Biochemist: What are we starting from, and how does it sit?

Structural biologist: A nanobody against an archaeal DUF1805 domain-containing protein. Every structure and binding effect we discuss is computed, not measured.

Biochemist: The target sequence is: MLIEQIPLENGCALGLRFEMQKYPLLVIRAEKGFLMCGYLNVSAAETLGDVAVKVKGVQSFGDMLKATVVEVTKFARELGVETGMTGREALEKMF

The starting nanobody, numbered sequentially rather than by an antibody scheme, is: QVQLVESGGGSVQAGGSLRLSCAASGRTDSLIGMAWFRQAPGKERENVAVIYLKSGNTYYAESVKGRFTISRDNAKNTVYLQMNSLKPEDTAVYYCAAVDRNSYGDYFSSYISYWGQGTQVTVSS

In silico complex, binder last:
């Protein structure tokens, strides 16, 4: 398991990496919400009222920052997060 | 294109204090954070403290919490590490480091875009 500082312009995010069998479970949490990998469910985050954003095809924190956002919850949209942004751009809106 | 120059290293007895300075010059407008790392003989380089330039937020390694304080000059481009209650295990080369807004990585050290030359701190019993 790996927990790391992810330095961003508007704040420091916390990265969590947990090795599953073949691919890691990855999350990067900012102040107001989080960026999730493909293992996690956006519909569940939506139901819970989370500010949450999903990228796919990622195997590292660096990959997550570069990846294209494919899903956003309602509350993430309210902060100005849109599909098509990079993970970094989405996280910067969550501070 | 950023240069980092450390100063303030030296020798001190246990329980004493030192203040390190790091002056940044060049194209510093792209920096988002500055940090201190240290490397003791036979050990890996480790992050000691970080300051995030926009928010002013700080981070400290557990081993130095309550004893070390990172701060910056209000005129920007200079950061300090105030080291109090020094112990022999604090003996190391201390490096100033800077994070560029465009950096990527899987470990915090991977985000470091610029390193200083290092300054020796020696704490004797």
């Amino acid at each position: 398991m790996l927990i790391e500082q992810i330095p961003l312009e508007n704040g420091c995010a916390l990265g969590l990496r947990f090795e599953m069998q073949k691919y890691p479970l990855l999350v990067i949490r900012a102040e107001k919400g989080f960026l999730m990998c493909g293992y996690l469910n956006v519909s569940a985050a939506e139901t819970l009222g989370d500010v949450a954003v999903k990228v796919k095809g990622v195997q590292s924190f660096g990959d997550m920052l570069k990846a294209t956002v494919v899903e956003v919850t309602k509350f993430a949209r309210e902060l100005g997060v849109e599909t098509g942004m990079t993970g970094r751009e989405a996280l910067e809106k969550m501070f | 294109q950023v240069q980092l120059v450390e100063s303030g290293g030296g020798s001190v007895q246990a329980g004493g204090s030192l203040r390190l300075s790091c002056a940044a010059s060049g194209r510093t407008d792209s920096l988002i954070g500055m940090a201190w790392f240290r490397q003791a003989p036979g050990k890996e380089r480790e992050n000691v403290a970080v300051i995030y330039l926009k928010s002013g937020n700080t981070y400290y390694a557990e081993s130095v919490k309550g004893r070390f304080t990172i701060s910056r000059d209000n005129a920007k481009n200079t950061v300090y590490l105030q080291m109090n209650s020094l112990k022999p295990e604090d003996t190391a080369v201390y490096y100033c480091a800077a994070v560029d807004r465009n950096s990527y990585g899987d470990y915090f050290s991977s985000y470091i875009s610029y390193w200083g030359q290092g300054t020796q701190v020696t704490v004797s019993s």

Structural biologist: Its CDR1 and CDR2 meet the target's strands and loop between Q5 and C12. CDR3 lies along the E4 to P7 strand and reaches the target's S60 and helical residues F61, G62, L65, K66 and R88. This is our first template, the design each round must beat.

Biochemist: In CDR1, I32 rests against the target's P7, L8 and E9. Is the binder predicted to be weaker or stronger with I32→S?

Structural biologist: Much weaker. No reliable binding pose emerges. Serine is small and polar, so it probably cannot replace the nonpolar surface that isoleucine lays over this stretch.

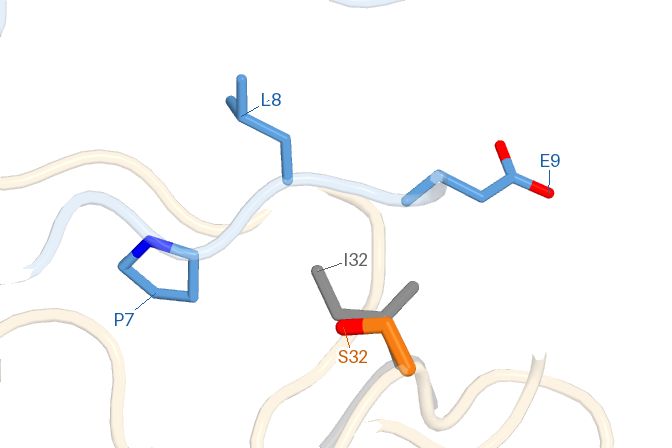
I32→S beside the target's P7, L8 and E9, with the old side chain gray, the new one orange and target residues blue. In every panel, a dashed line is a polar contact in that particular model; the text goes by what most predictions agree on, which may be fewer bonds.

Biochemist: The binder's Y59 touches target Q5, while F108 covers Q5 and P7 and makes a backbone hydrogen bond to E4. Should binding be better or worse after Y59→T + F108→T?

Structural biologist: Far worse, apparently, with no dependable model of the complex. Threonine keeps the backbone groups, so the lost aromatic packing is the likelier cause, though either ring could be responsible.

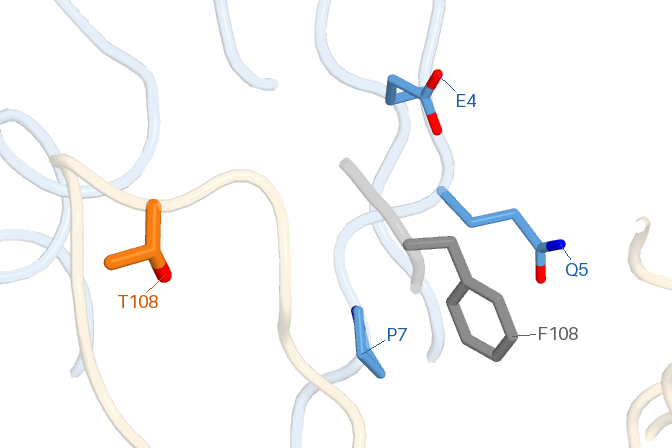
F108→T, overlaid on the template's pose, with target E4, Q5 and P7.

Biochemist: Our Y52 hydrogen-bonds to target Q5 and contacts P7 and C12. D106 meets S60 and bonds to the backbone of F61 and G62, and Y111 lies against I6, P7 and L65. What is the expected effect of Y52→E + D106→I + Y111→N?

Structural biologist: It is expected to diminish binding greatly, and the placement becomes uncertain. Isoleucine's side chain cannot accept hydrogen bonds, and smaller polar groups replace rings on nonpolar surfaces. Any of these could contribute.

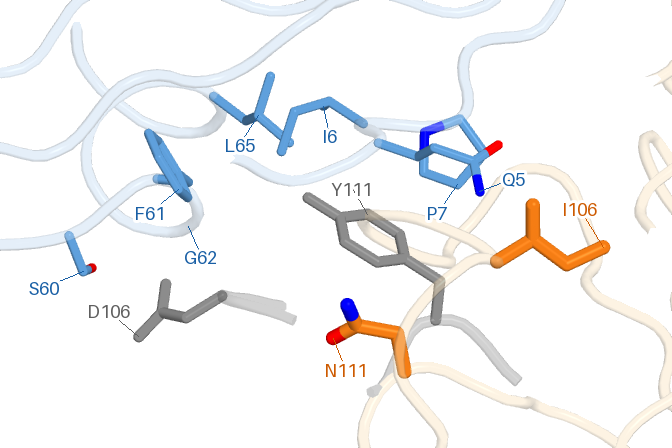
D106→I and Y111→N, overlaid on the template's pose, with target Q5 to P7, S60 to G62, and L65.

Biochemist: The binder's R101 forms a salt bridge with target E9 and a backbone hydrogen bond to R88, and Y59 still leans on Q5. Tell me plainly whether Y59→A + R101→G helps or harms predicted binding.

Structural biologist: It harms it badly, leaving no convincing pose. A ring and a charge pair disappear together, and glycine may also loosen CDR3.

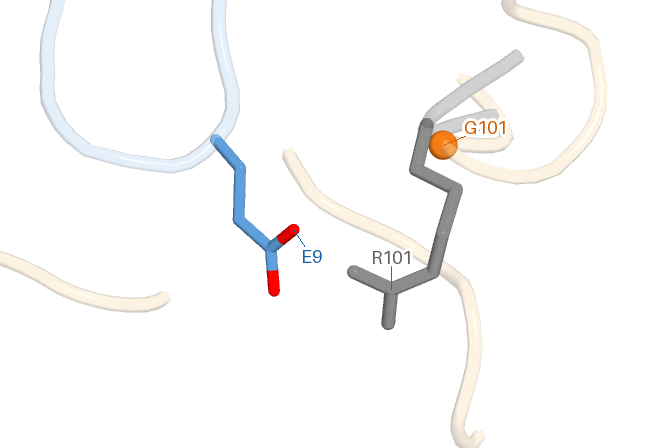
R101→G, overlaid on the template's pose, with target E9.

Biochemist: K54 in CDR2 hydrogen-bonds to target N10, and Y111 covers I6, P7 and L65. Is K54→Y + Y111→R harmful or helpful to the modelled complex?

Structural biologist: Very harmful; the nanobody has no clear placement. I suspect arginine's charge suits that hydrophobic patch poorly, but losing lysine's bond may matter too.

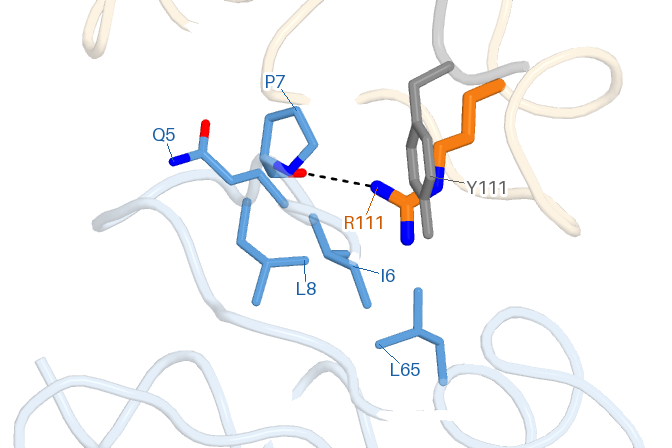
Y111→R with target Q5 to L8 and L65.

Biochemist: Our Y104 lies against the target's L65, K66 and R88, and hydrogen-bonds to R88. Does Y104→I show enhanced predicted affinity over the template?

Structural biologist: Yes, enhanced, and it becomes the template. I104 nestles against G62, L65 and K66, giving up R88. A compact hydrophobic side chain seems to fit this helix well enough to outweigh the lost hydrogen bond.

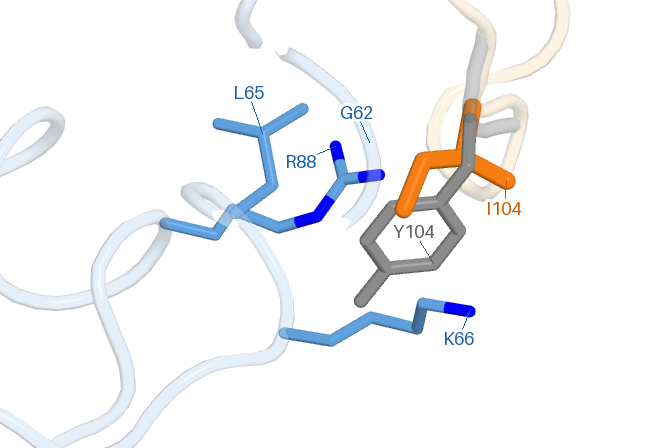
Y104→I with target G62, L65, K66 and R88.

Biochemist: In this template, Y107 touches target L2 and E4, and Y111 touches P7 and L65. Weaker or stronger in the prediction: Y107→T + Y111→F?

Structural biologist: Stronger, so both carry forward. T107 keeps only E4, F111 adds I6, and the binder's G105 gains a backbone-to-backbone hydrogen bond with target G62. Dropping a hydroxyl plausibly suits the hydrophobic patch, but I cannot divide the credit.

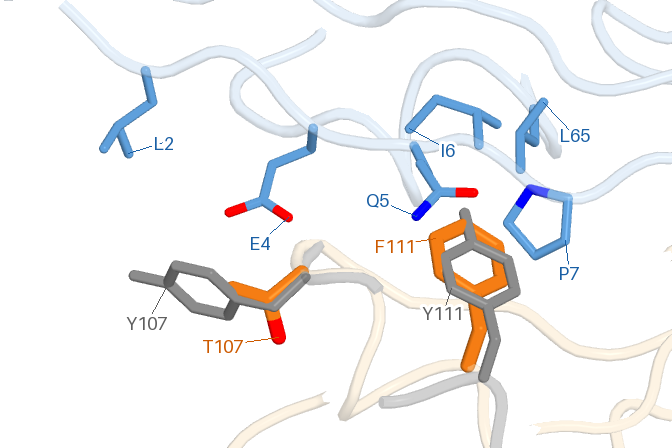
Y107→T and Y111→F with target L2, E4 to P7, and L65.

Biochemist: Our F108 still bonds to E4 through its backbone and covers Q5 and P7, while F111 contacts I6, P7 and L65. Would modelled binding be better or worse after F108→L + F111→Y?

Structural biologist: Much worse, without a trustworthy pose. Earlier templates accommodated Y111, so suspicion falls on leucine, which may not reproduce a flat ring's packing along the strand. That mutation is not isolated, though.

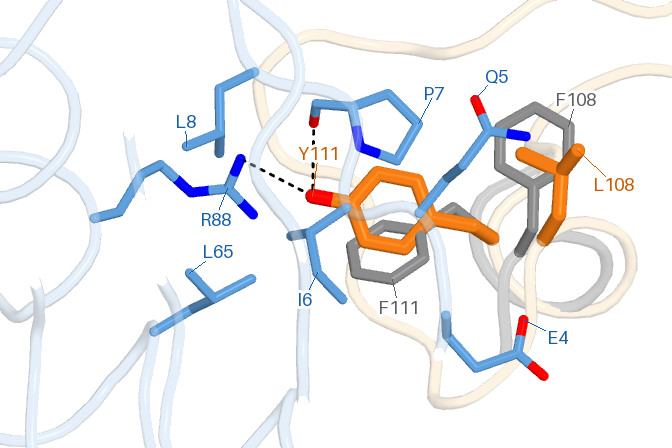
F108→L and F111→Y with target E4 to L8, L65 and R88.

Biochemist: G33 in CDR1 has no persistent contact with the target. What effect is expected from G33→L?

Structural biologist: Essentially none on binding, so the template stays. L33 reaches target P7 while the binder's V99 loses it, which looks like one contact traded for another.

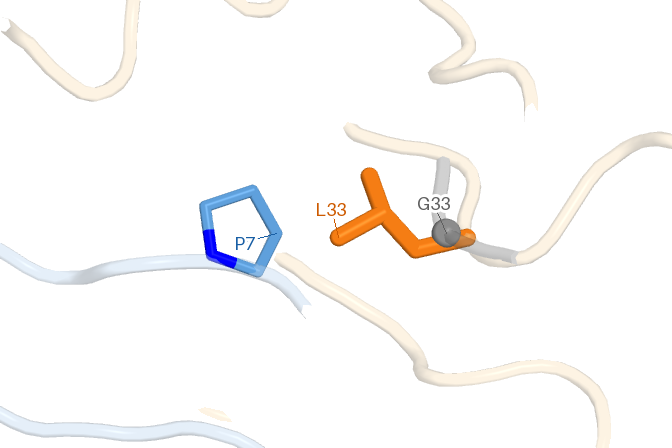
G33→L with target P7.

Biochemist: Our R101 pairs with E9 and bonds through its backbone to R88, I104 sits on G62, L65 and K66, and T107 touches E4. Does R101→A + I104→S + T107→Y help or harm predicted binding?

Structural biologist: It harms it greatly. A101 keeps the backbone bond but loses the salt bridge, S104 only grazes G62, L65 and R88, and G105's bond to G62 goes. Y107 regains L2, but that probably cannot repay the lost charge pairing and hydrophobic packing.

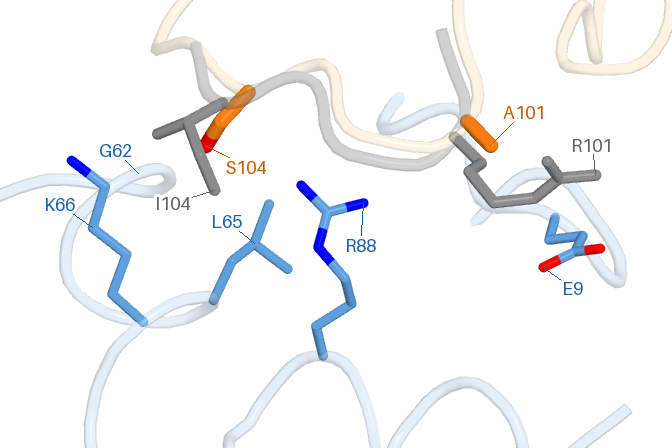
R101→A and I104→S with target E9, G62, L65, K66 and R88.

Biochemist: Neither G33 nor CDR2's L53 contacts the target consistently. D106 now hydrogen-bonds to target S60 and the G62 backbone. Is G33→L + L53→F + D106→E predicted to be harmful or helpful?

Structural biologist: Helpful, and all three enter the template. E106 bonds to S60 and the backbone of both F61 and G62, and packs against S60 and F61. L33 just brushes P7, and F53 makes no lasting contact. The binder's Y52 gains G11 and K54 packs against N10, while V99 loses P7 and G105 loses its G62 bond.

Glutamate's extra reach may help it engage the start of the helix, where free backbone NH groups welcome a carboxylate. G33→L alone was neutral, but an indirect contribution from F53 remains possible.

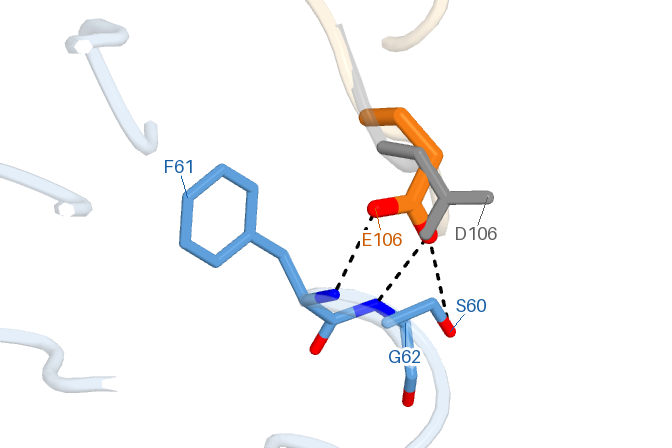
D106→E with target S60, F61 and G62.

Biochemist: Our N102 makes a backbone hydrogen bond to target R88, E106 holds S60 through G62, and T107 touches E4. Is predicted affinity enhanced by N102→D + E106→G + T107→Y?

Structural biologist: No, sharply diminished, and the pose is unreliable. Earlier templates tolerated Y107, and aspartate could keep the backbone bond, so removing E106's carboxylate is my leading suspect.

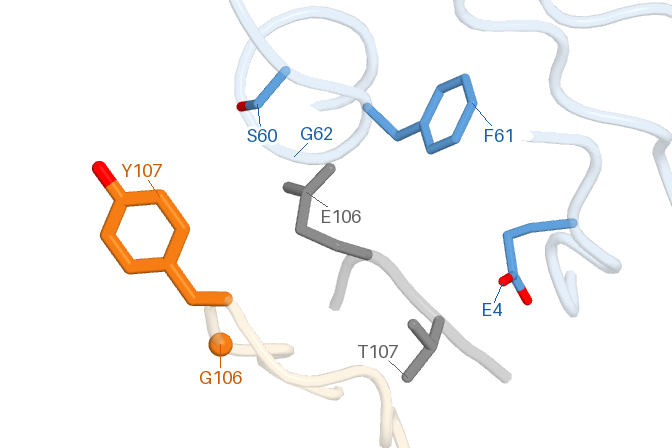
E106→G and T107→Y, overlaid on the template's pose, with target E4, S60, F61 and G62.

Biochemist: Our Y52 now contacts P7, G11 and C12, Y59 contacts C12, and G105 skims F61 and G62. Is modelled binding weaker or stronger with Y52→F + Y59→R + G105→K?

Structural biologist: Far weaker, with no credible pose. Lysine may crowd the helix, or the CDR2 mutations may disturb packing near C12. The contacts do not single out a cause.

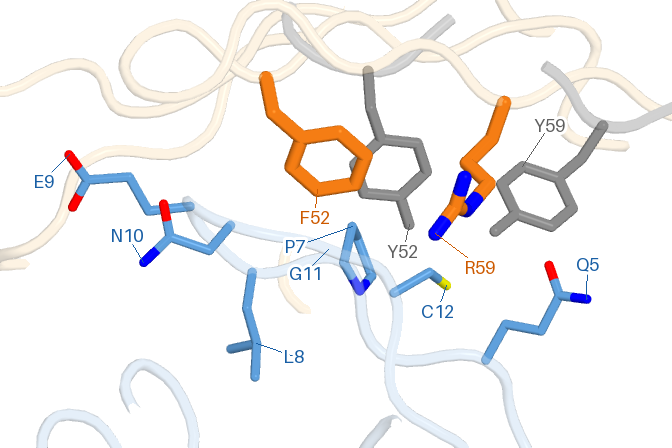
Y52→F and Y59→R with target Q5 and P7 to C12.

Biochemist: Given that light contact with target F61 and G62, should binding be better or worse after G105→Y alone?

Structural biologist: Much worse, apparently; the complex cannot be modelled with confidence. Glycine may permit a close approach or a backbone turn that larger residues cannot, which would fit the lysine variant too.

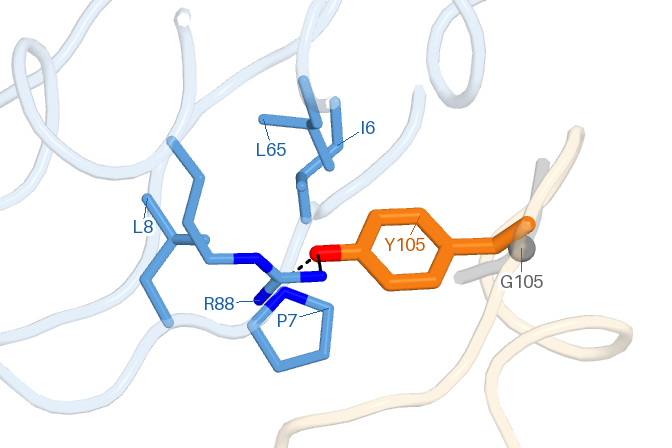
G105→Y with target I6, P7, L8, L65 and R88.

Biochemist: Our E106 bonds to S60 and the F61 and G62 backbone. What is the expected effect of E106→G by itself?

Structural biologist: Binding is expected to fall steeply, with no well-defined pose. This supports the carboxylate as an anchor, although added flexibility may contribute. It could alone account for the earlier result with N102→D and T107→Y.

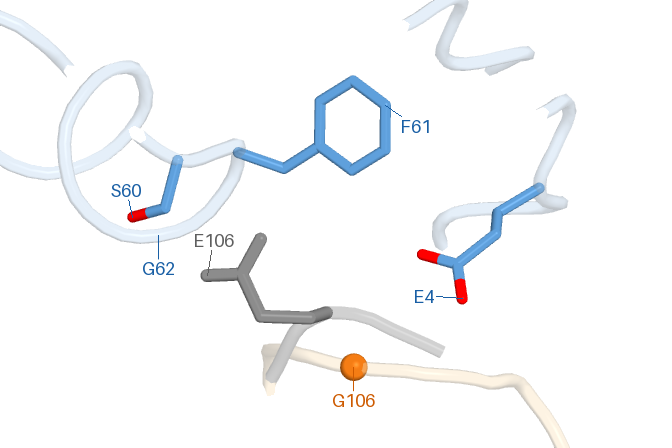
E106→G with target E4, S60, F61 and G62.

Biochemist: Our R101 engages E9 and R88, E106 holds S60 through G62, and F108 lies along E4, Q5 and P7. Plainly, does R101→K + E106→Q + F108→N help or harm predicted binding?

Structural biologist: It harms it severely, and no pose is convincing. Lysine keeps the charge but changes the geometry, glutamine drops the charge, and asparagine removes the ring. Their effects cannot be separated.

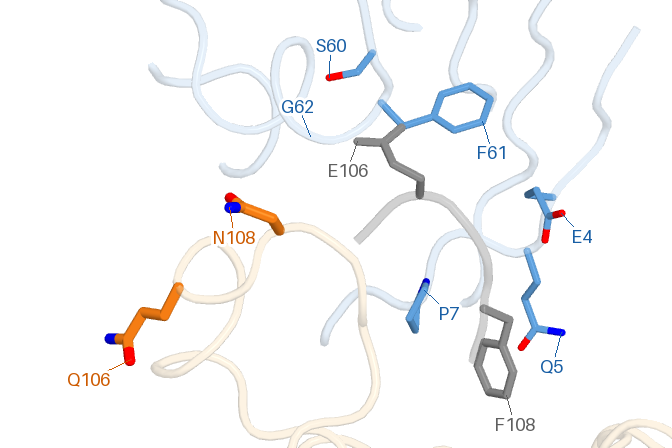
E106→Q and F108→N, overlaid on the template's pose, with target E4, Q5, P7 and S60 to G62.

Biochemist: Which design comes out best?

Structural biologist: The one carrying G33→L + L53→F + Y104→I + D106→E + Y107→T + Y111→F. It is predicted to bind far better than the start, with a confidently modelled interface.

Its sequence is: QVQLVESGGGSVQAGGSLRLSCAASGRTDSLILMAWFRQAPGKERENVAVIYFKSGNTYYAESVKGRFTISRDNAKNTVYLQMNSLKPEDTAVYYCAAVDRNSIGETFSSFISYWGQGTQVTVSS

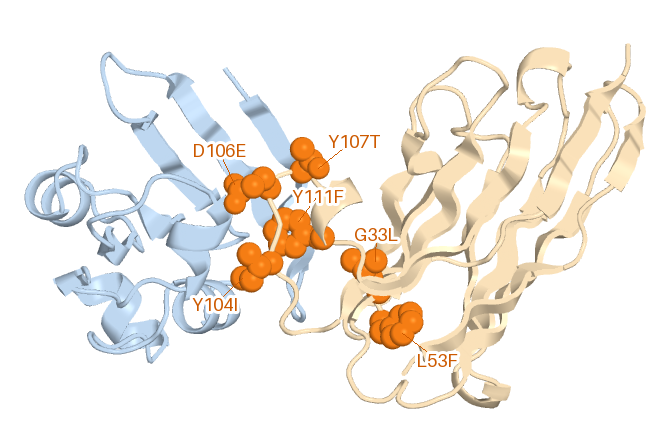
The final complex, with the target pale blue, the binder pale orange and side chains that differ from the start as orange spheres.

Biochemist: What does this target want from a binder?

Structural biologist: The predictions favor a carboxylate at binder position 106 against target S60 to G62, glycine at 105, a compact hydrophobe at 104 against the helix, and isoleucine at 32 over L8 and E9. Serine at 32, bulk at 105 and glycine at 106 are each disfavored on their own.

Less directly, from combined mutations, they favor phenylalanines at 108 and 111 around target P7, tyrosines at 52 and 59 near C12, lysine at 54 facing N10, and arginine at 101 paired with E9. Threonine suffices at 107. Keep the backbone bonds to E4 and R88, and avoid trading those aromatic rings for small or charged side chains.